Student: The target is the MJ1316 RNA cyclic group end recognition domain-containing protein from Desulfurococcaceae, possibly just one domain of it: MGRKRGELENWLRRIVFGGFKNNYVIYIRYRTESDEILKPVPGELIIDLRTGYIYTHNEIIPLHRVEEIRDKNNRVLYKRVKNKG

The starting binder is a nanobody, numbered sequentially along its chain: EVQLVESGGGLVQPGGSLRLSCAASGRTSRVILMGWYRQAPGKGRELVAGISAFSGNTGYADSVKGRFTISRDNAKNTLYLQMNSLRPEDTAVYYCAFRVALNEDDPTDFKKYWGQGTLVTVSS

Co-folded model of the target and the binder:
């Protein structure tokens, strides 16, 4: 099963391992009891990226929760393509 | 069960240095992440620095980047925080925390253990 890393994983590896953490913010889907919001996670808070998960100081986030990656000027660099909604 | 004991806090002048230690004991075989947090009077607990048990990758809060260094001695199961160029706003109780996996297959199934804290006061 030789899967090519997708665009998202390539971005995250660049951020985490390429020394560019300070340049980016990821936005994750975060569900409350009644709503779903985008929660920013600054790149500098990401500690590790392993086997389908992002590790921060406070959270372990599955990759499928990442909706956007933006630069520090709020420009969208990556956005998840949704099949519904 | 994991026990964490911080040490190394104290009174230091602005511009000075301190090295904090966090000795871990108990069931530490499934530690995922380790970190230092701090809580200043009247404020919430905030991340200072974290380190991955697997890769050794580190992360720092913006307020301490370039001044603080987190490291781990795997043989001694001890976490360190080297604090240089200390400022009065670094005054806080510093806590270490370990995330320990409860399930080998699901890293989101973890428990977080905290130490008792060690006070750092930066004052003239």
């Amino acid at each position: 099963m030789g899967r090519k890393r997708g665009e998202l994983e390539n971005w995250l590896r660049r951020i985490v391992f390429g020394g560019f953490k300070n340049n980016y913010v990821i936005y994750i889907r975060y569900r409350t009891e009644s709503d779903e919001i985008l929660k920013p996670v600054p790149g500098e808070l990401i500690i590790d990226l392993r086997t389908g998960y992002i590790y921060t100081h406070n959270e372990i986030i599955p990759l499928h929760r990442v909706e956007e990656i933006r630069d520090k000027n709020n420009r969208v660099l990556y956005k998840r393509v949704k099949n519904k909604g | 069960e994991v026990q964490l004991v911080e040490s190394g806090g104290g009174l230091v002048q602005p511009g000075g240095s301190l090295r904090l230690s966090c000795a871990a004991s108990g069931r530490t075989s499934r530690v995922i992440l380790m970190g230092w947090y701090r809580q200043a009077p009247g404020k919430g607990r905030e991340l200072v620095a974290g380190i991955s048990a697997f890769s050794g990758n580190t992360g720092y809060a913006d307020s301490v980047k370039g001044r603080f260094t987190i490291s781990r001695d795997n043989a001694k199961n001890t976490l360190y925080l080297q604090m240089n160029s200390l400022r009065p706003e670094d005054t806080a109780v510093y806590y270490c925390a370990f995330r320990v996996a409860l399930n080998e297959d699901d890293p989101t199934d973890f428990k977080k253990y905290w130490g008792q804290g060690t006070l750092v006061t930066v004052s003239s």

How does it sit on the target?

Tutor: It has no reliable placement. All structures and outcomes here are computational, judged from predicted interfaces and not from assays. Each round is compared with the baseline, the best design so far.

Student: The first round makes Gly59→Tyr in CDR2 and Thr108→Phe in CDR3, neither with known contacts. Does that weaken predicted binding?

Tutor: Yes, it does. The binder still has no settled position, so contacts cannot explain the loss. Both mutations are dropped.

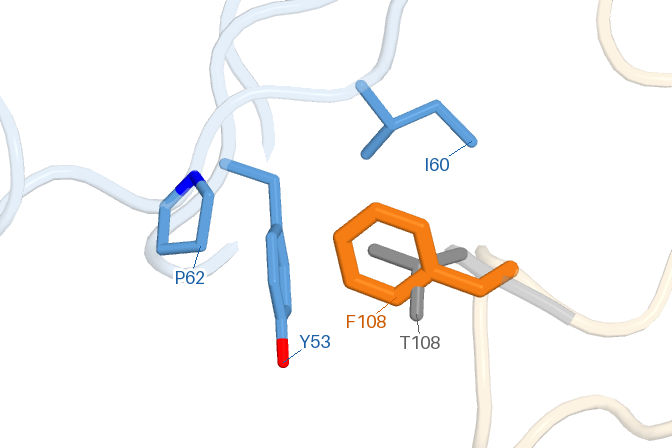
Thr108→Phe near target Tyr53, Ile60 and Pro62, with the old side chain gray, the new one orange and target residues blue. In every panel, a dashed line is a polar contact in that particular model; the discussion ignores those that don't recur across predictions.

Student: Next is Asn57→Arg in CDR2, also without known contacts. Is predicted binding preserved, improved or reduced?

Tutor: Preserved. The placement remains uncertain, and the baseline keeps asparagine.

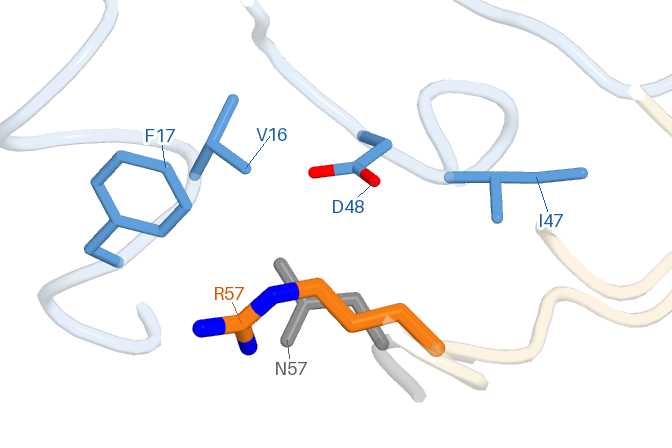
Asn57→Arg near target Val16, Phe17, Ile47 and Asp48.

Student: Now Asn57→Arg comes with Arg99→Ser in CDR3, on the same unplaced baseline. Is the modelled effect enhancing, neutral or detrimental?

Tutor: Enhancing, and both are kept. A pose emerges, with binder Arg57 lying against target Phe17, an aromatic partner that suits arginine's flat, charged end. Ser99 makes no consistent contact. Since Arg57 alone made little difference, the serine seems to matter, alone or in combination, perhaps by removing an obstructive side chain.

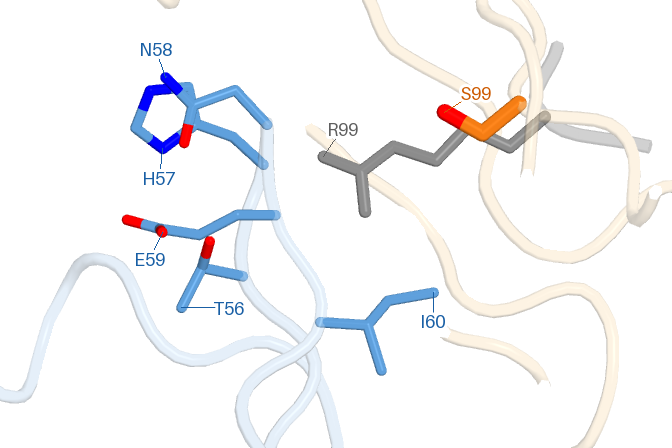
Arg99→Ser near target Thr56, His57, Asn58, Glu59 and Ile60.

Student: Binder Gly59 only grazes target Glu44 and Ile47. Does predicted binding rise after Gly59→Ala?

Tutor: Yes, it rises, and alanine is kept. Its methyl group rests on target Ile47, plausibly filling a small hydrophobic gap while steadying the backbone.

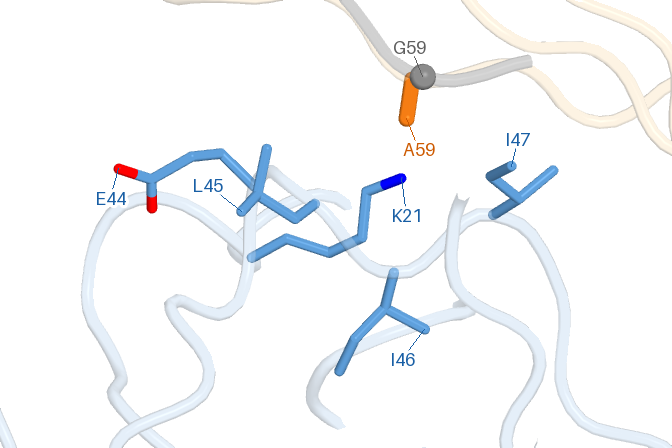
Gly59→Ala near target Lys21, Glu44, Leu45, Ile46 and Ile47.

Student: Ser55 in CDR2 hydrogen-bonds to target Asp48. How does Ser55→Lys compare with the baseline?

Tutor: It probably underperforms, so serine stays. Lysine might seem a natural partner for aspartate, but it finds no stable contact. Binder Leu47 now meets target Leu45, and binder Asp62 hydrogen-bonds to target Asn22, without making up the loss. Lysine may be too long and flexible for such a close partner.

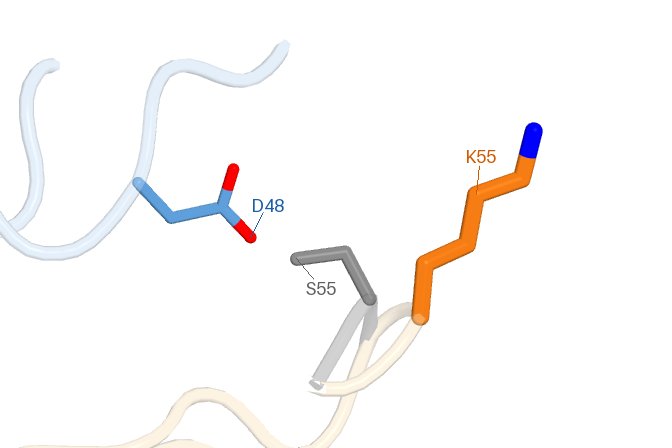
Ser55→Lys near target Asp48.

Student: Phe54 in CDR2 rests on target Arg50 and Tyr55, and binder Thr108 on target Tyr53 and Ile60. How would Phe54→Ile with Thr108→Trp fare?

Tutor: Likely far worse than the baseline, and neither is kept. The binder loses its defined pose. Isoleucine gives up a flat ring and tryptophan may crowd its site, but either could be responsible.

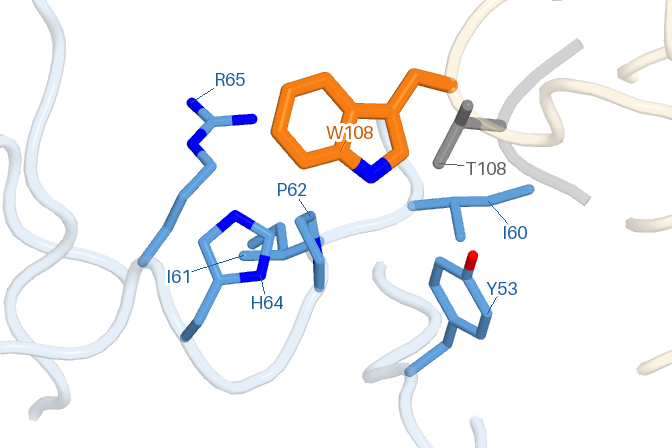
Thr108→Trp near target Tyr53, Ile60, Pro62 and His64.

Student: Leu33 in CDR1 touches target Ile47 and Tyr55, while Thr58 in CDR2 has a backbone hydrogen bond to target Lys21. Do Leu33→Val and Thr58→Tyr weaken predicted binding?

Tutor: No, they strengthen it, and both join the baseline. Val33 keeps only target Tyr55, Tyr58 retains the backbone bond, and binder Ile32 gains contact with target Tyr55 and Ile60. The shorter valine may let CDR1 settle closer, though the credit cannot be divided between the mutations.

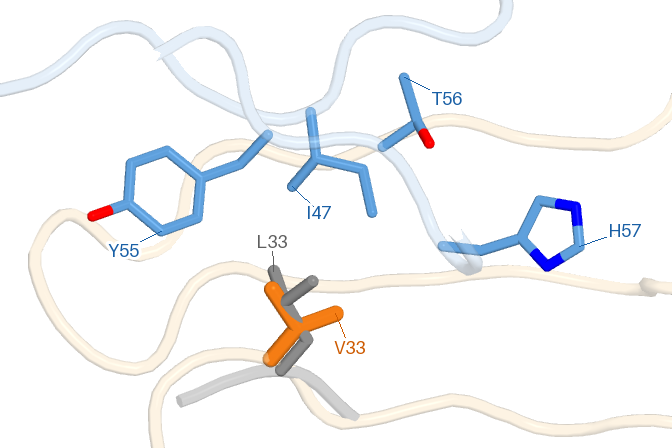
Leu33→Val near target Ile47, Tyr55, Thr56 and His57.

Student: So binder Ile32 now sits on target Tyr55 and Ile60. Is predicted binding preserved, improved or reduced by Ile32→Tyr?

Tutor: Greatly reduced, so isoleucine stays. Tyrosine reaches the same partners, but binder Val33 shifts from target Tyr55 to Ile47, and binder Pro107 also loses target Tyr55. The larger ring seems to disturb its neighbours' fit.

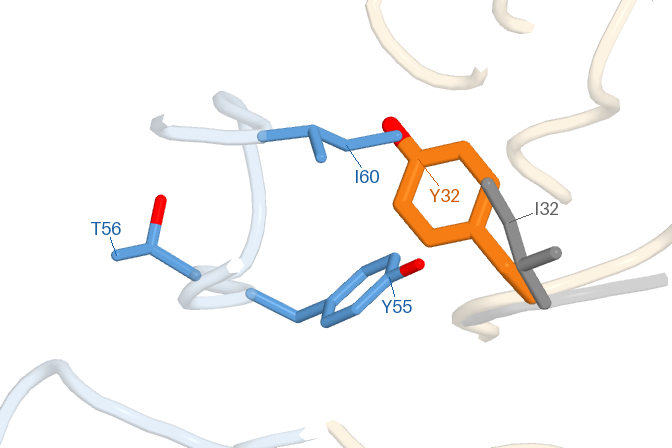
Ile32→Tyr near target Tyr55, Thr56 and Ile60.

Student: In this baseline, Ala59 only brushes target Lys21 and the stretch from Glu44 to Ile47. How would you classify the modelled effect of Ala59→Gly?

Tutor: Strongly detrimental, and alanine stays. Glycine merely grazes target Lys21. Binder Ile32 leaves target Tyr55, and hydrogen bonds disappear between binder Tyr37 and target His57 and between binder Tyr58 and target Lys21. Alanine has now beaten glycine in two backgrounds, suggesting that its methyl helps seat the wider interface.

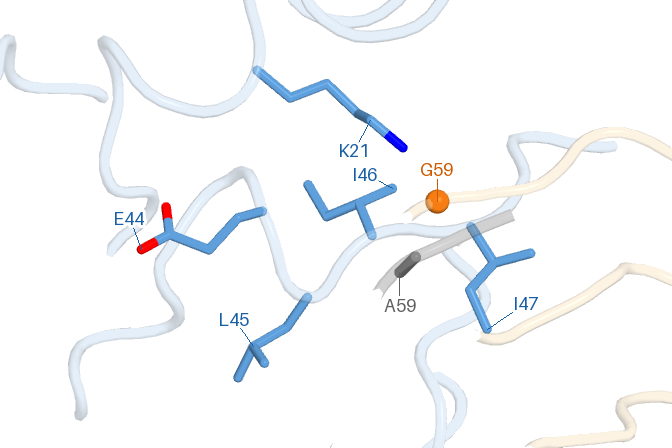
Ala59→Gly near target Lys21, Glu44, Leu45, Ile46 and Ile47.

Student: Binder Val33 contacts target Tyr55, and Ser52 in CDR2 both rests against and hydrogen-bonds to target Asp48. Does predicted binding rise with Val33→Leu and Ser52→Arg?

Tutor: No, it falls steeply, and both are discarded. No dependable pose remains. Leucine was compatible with a pose earlier, so suspicion leans toward arginine being too large for serine's place, though this pair cannot prove it.

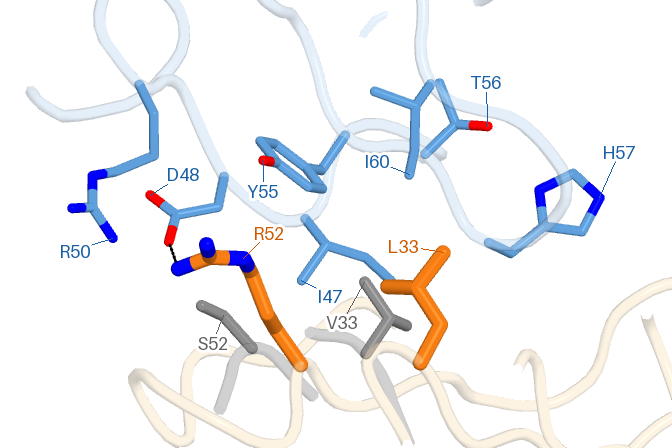
Val33→Leu and Ser52→Arg near target Ile47, Asp48, Arg50 and Tyr55.

Student: Ile51 in CDR2 has only a glancing contact with target Ile47, while Pro107 in CDR3 nestles against target Tyr53, Tyr55 and Ile60. How do Ile51→Leu and Pro107→Thr compare with the baseline?

Tutor: They probably underperform by a wide margin, and neither is kept. Leu51 is just as peripheral, while Thr107 trades the packing for a hydrogen bond to target Tyr55. Proline's rigid, nonpolar ring may suit that aromatic patch better, although the leucine could contribute to the loss.

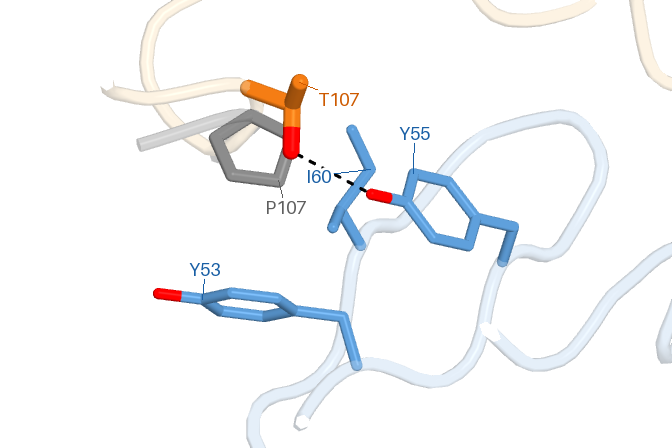
Pro107→Thr near target Tyr53, Tyr55 and Ile60.

Student: Binder Tyr58 has its backbone bond to target Lys21, and Pro107 sits on that same patch. How would Tyr58→His with Pro107→Ser fare?

Tutor: Likely much worse, so the baseline stands. His58 preserves the backbone bond, but Ser107 hardly reaches target Tyr53, Tyr55 and Ile60. This again points toward proline's packing, though neither proline replacement appears alone.

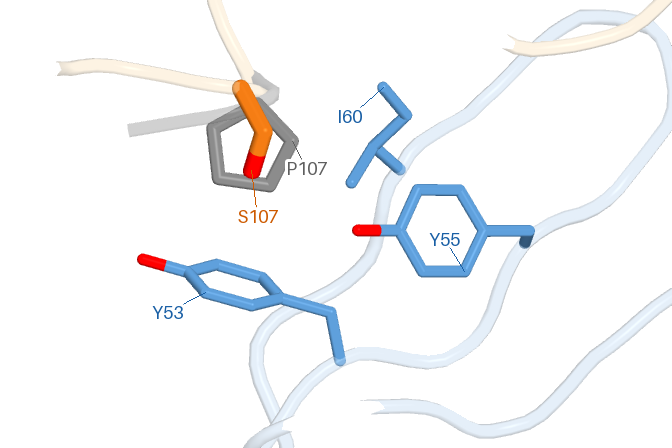
Pro107→Ser near target Tyr53, Tyr55 and Ile60.

Student: Lys112 in CDR3 hydrogen-bonds to the backbone of target His57. Does Lys112→Asn weaken predicted binding?

Tutor: Yes, it does, and lysine stays. Asparagine makes no lasting contact, probably because it is too short. Binder Tyr37 also loses a hydrogen bond to target His57, and binder Ile32 comes away from target Tyr55.

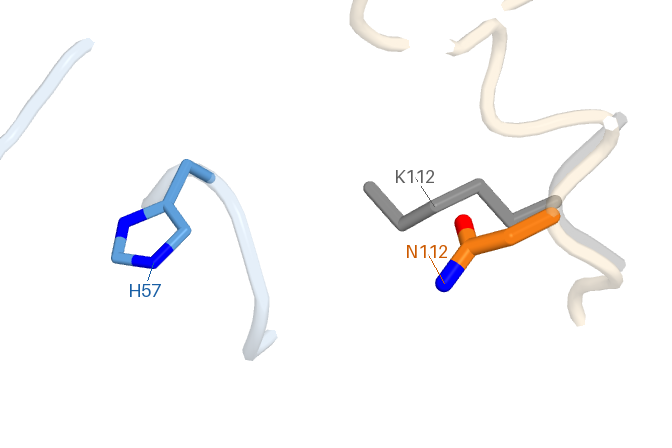
Lys112→Asn near target His57.

Student: Back to binder Ile32, on target Tyr55 and Ile60. Is predicted binding preserved, improved or reduced by Ile32→Thr?

Tutor: Preserved, with the baseline keeping isoleucine. Threonine holds on to target Tyr55 but not Ile60. Taken with the tyrosine result, this suggests that a compact, branched shape matters more here than reaching both partners.

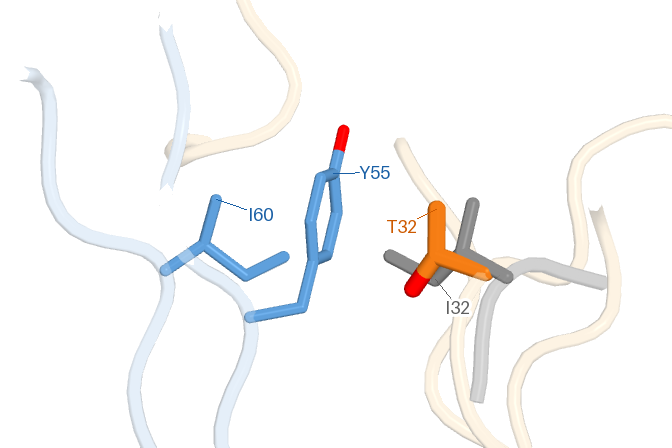
Ile32→Thr near target Tyr55 and Ile60.

Student: Binder Ser52 and Ser55 both hydrogen-bond to target Asp48. Are Ser52→Leu and Ser55→Asn together predicted to be enhancing, neutral or detrimental?

Tutor: Heavily detrimental, so both serines stay. Asn55 still bonds to target Asp48, while Leu52 presses on target Ile47, Asp48 and Tyr55 without a hydrogen bond. Binder Val33 moves from target Tyr55 to His57, and binder Phe110 and Lys112 pick up target Glu59 and Asn58, respectively. Binder Tyr37 and Tyr58 lose hydrogen bonds to target His57 and Lys21. The added bulk may push the binder out of register.

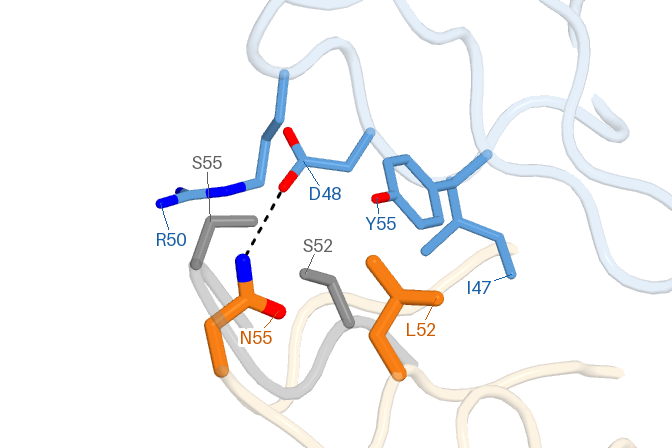
Ser52→Leu and Ser55→Asn near target Ile47, Asp48, Arg50 and Tyr55.

Student: Gly50 in CDR2 skims target Ile47, and binder Phe54 lies on target Arg50 and Tyr55. Does predicted binding rise after Gly50→Ile and Phe54→Gln?

Tutor: No, it falls sharply, and neither is kept. The placement becomes unreliable. Isoleucine may not fit where glycine sits, and glutamine lacks an aromatic face, but the effects cannot be separated.

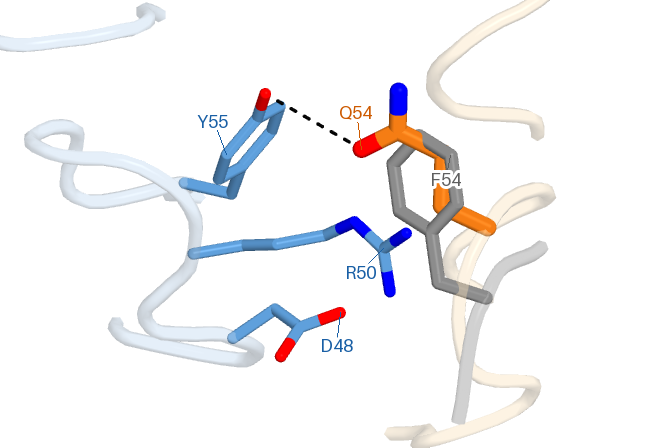
Phe54→Gln near target Asp48, Arg50 and Tyr55.

Student: Which design comes out best overall?

Tutor: The one from round seven, carrying Leu33→Val, Asn57→Arg, Thr58→Tyr, Gly59→Ala and Arg99→Ser. Its predicted binding is far better than the start's, though the interface is only moderately confident.

Its sequence is: EVQLVESGGGLVQPGGSLRLSCAASGRTSRVIVMGWYRQAPGKGRELVAGISAFSGRYAYADSVKGRFTISRDNAKNTLYLQMNSLRPEDTAVYYCAFSVALNEDDPTDFKKYWGQGTLVTVSS

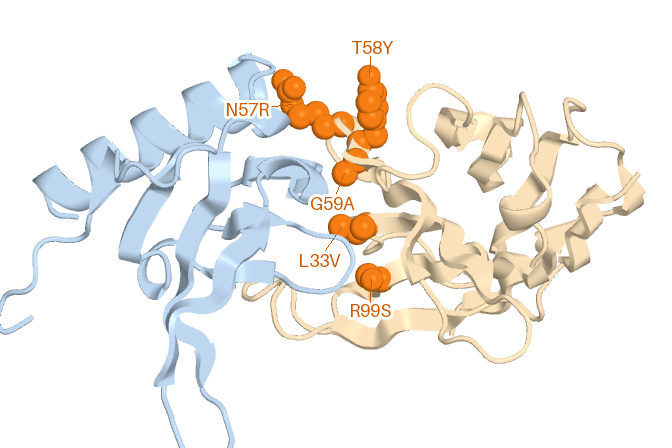
The whole final complex, with the target pale blue, the binder pale orange and side chains that differ from the start shown as orange spheres.

Student: What does this target want from a binder?

Tutor: The predictions favor close packing on target Tyr53, Tyr55 and Ile60. That means a compact, branched residue at binder position 32 and, on evidence from paired mutations, valine at 33, proline at 107 and phenylalanine at 54, which also covers target Arg50. Binder Thr108 and Phe110 complete the patch.

They also favor small hydrogen-bond donors at binder positions 52 and 55 for target Asp48, and a long donor at 112 for the backbone of target His57, a residue that framework Tyr37 and Leu47 also engage. Alanine is preferred at binder position 59, beside the backbone bond from 58 to target Lys21. Binder Arg57 rests on target Phe17, with a predicted benefit seen only alongside Ser99. Binder Asp62 lies near the like-charged target Glu44, a possible weakness that remains untested.

The predictions argue against a bulky ring at binder position 32, glycine at 59, a short side chain at 112, and long or bulky replacements for the serines facing target Asp48, even when their charge looks complementary.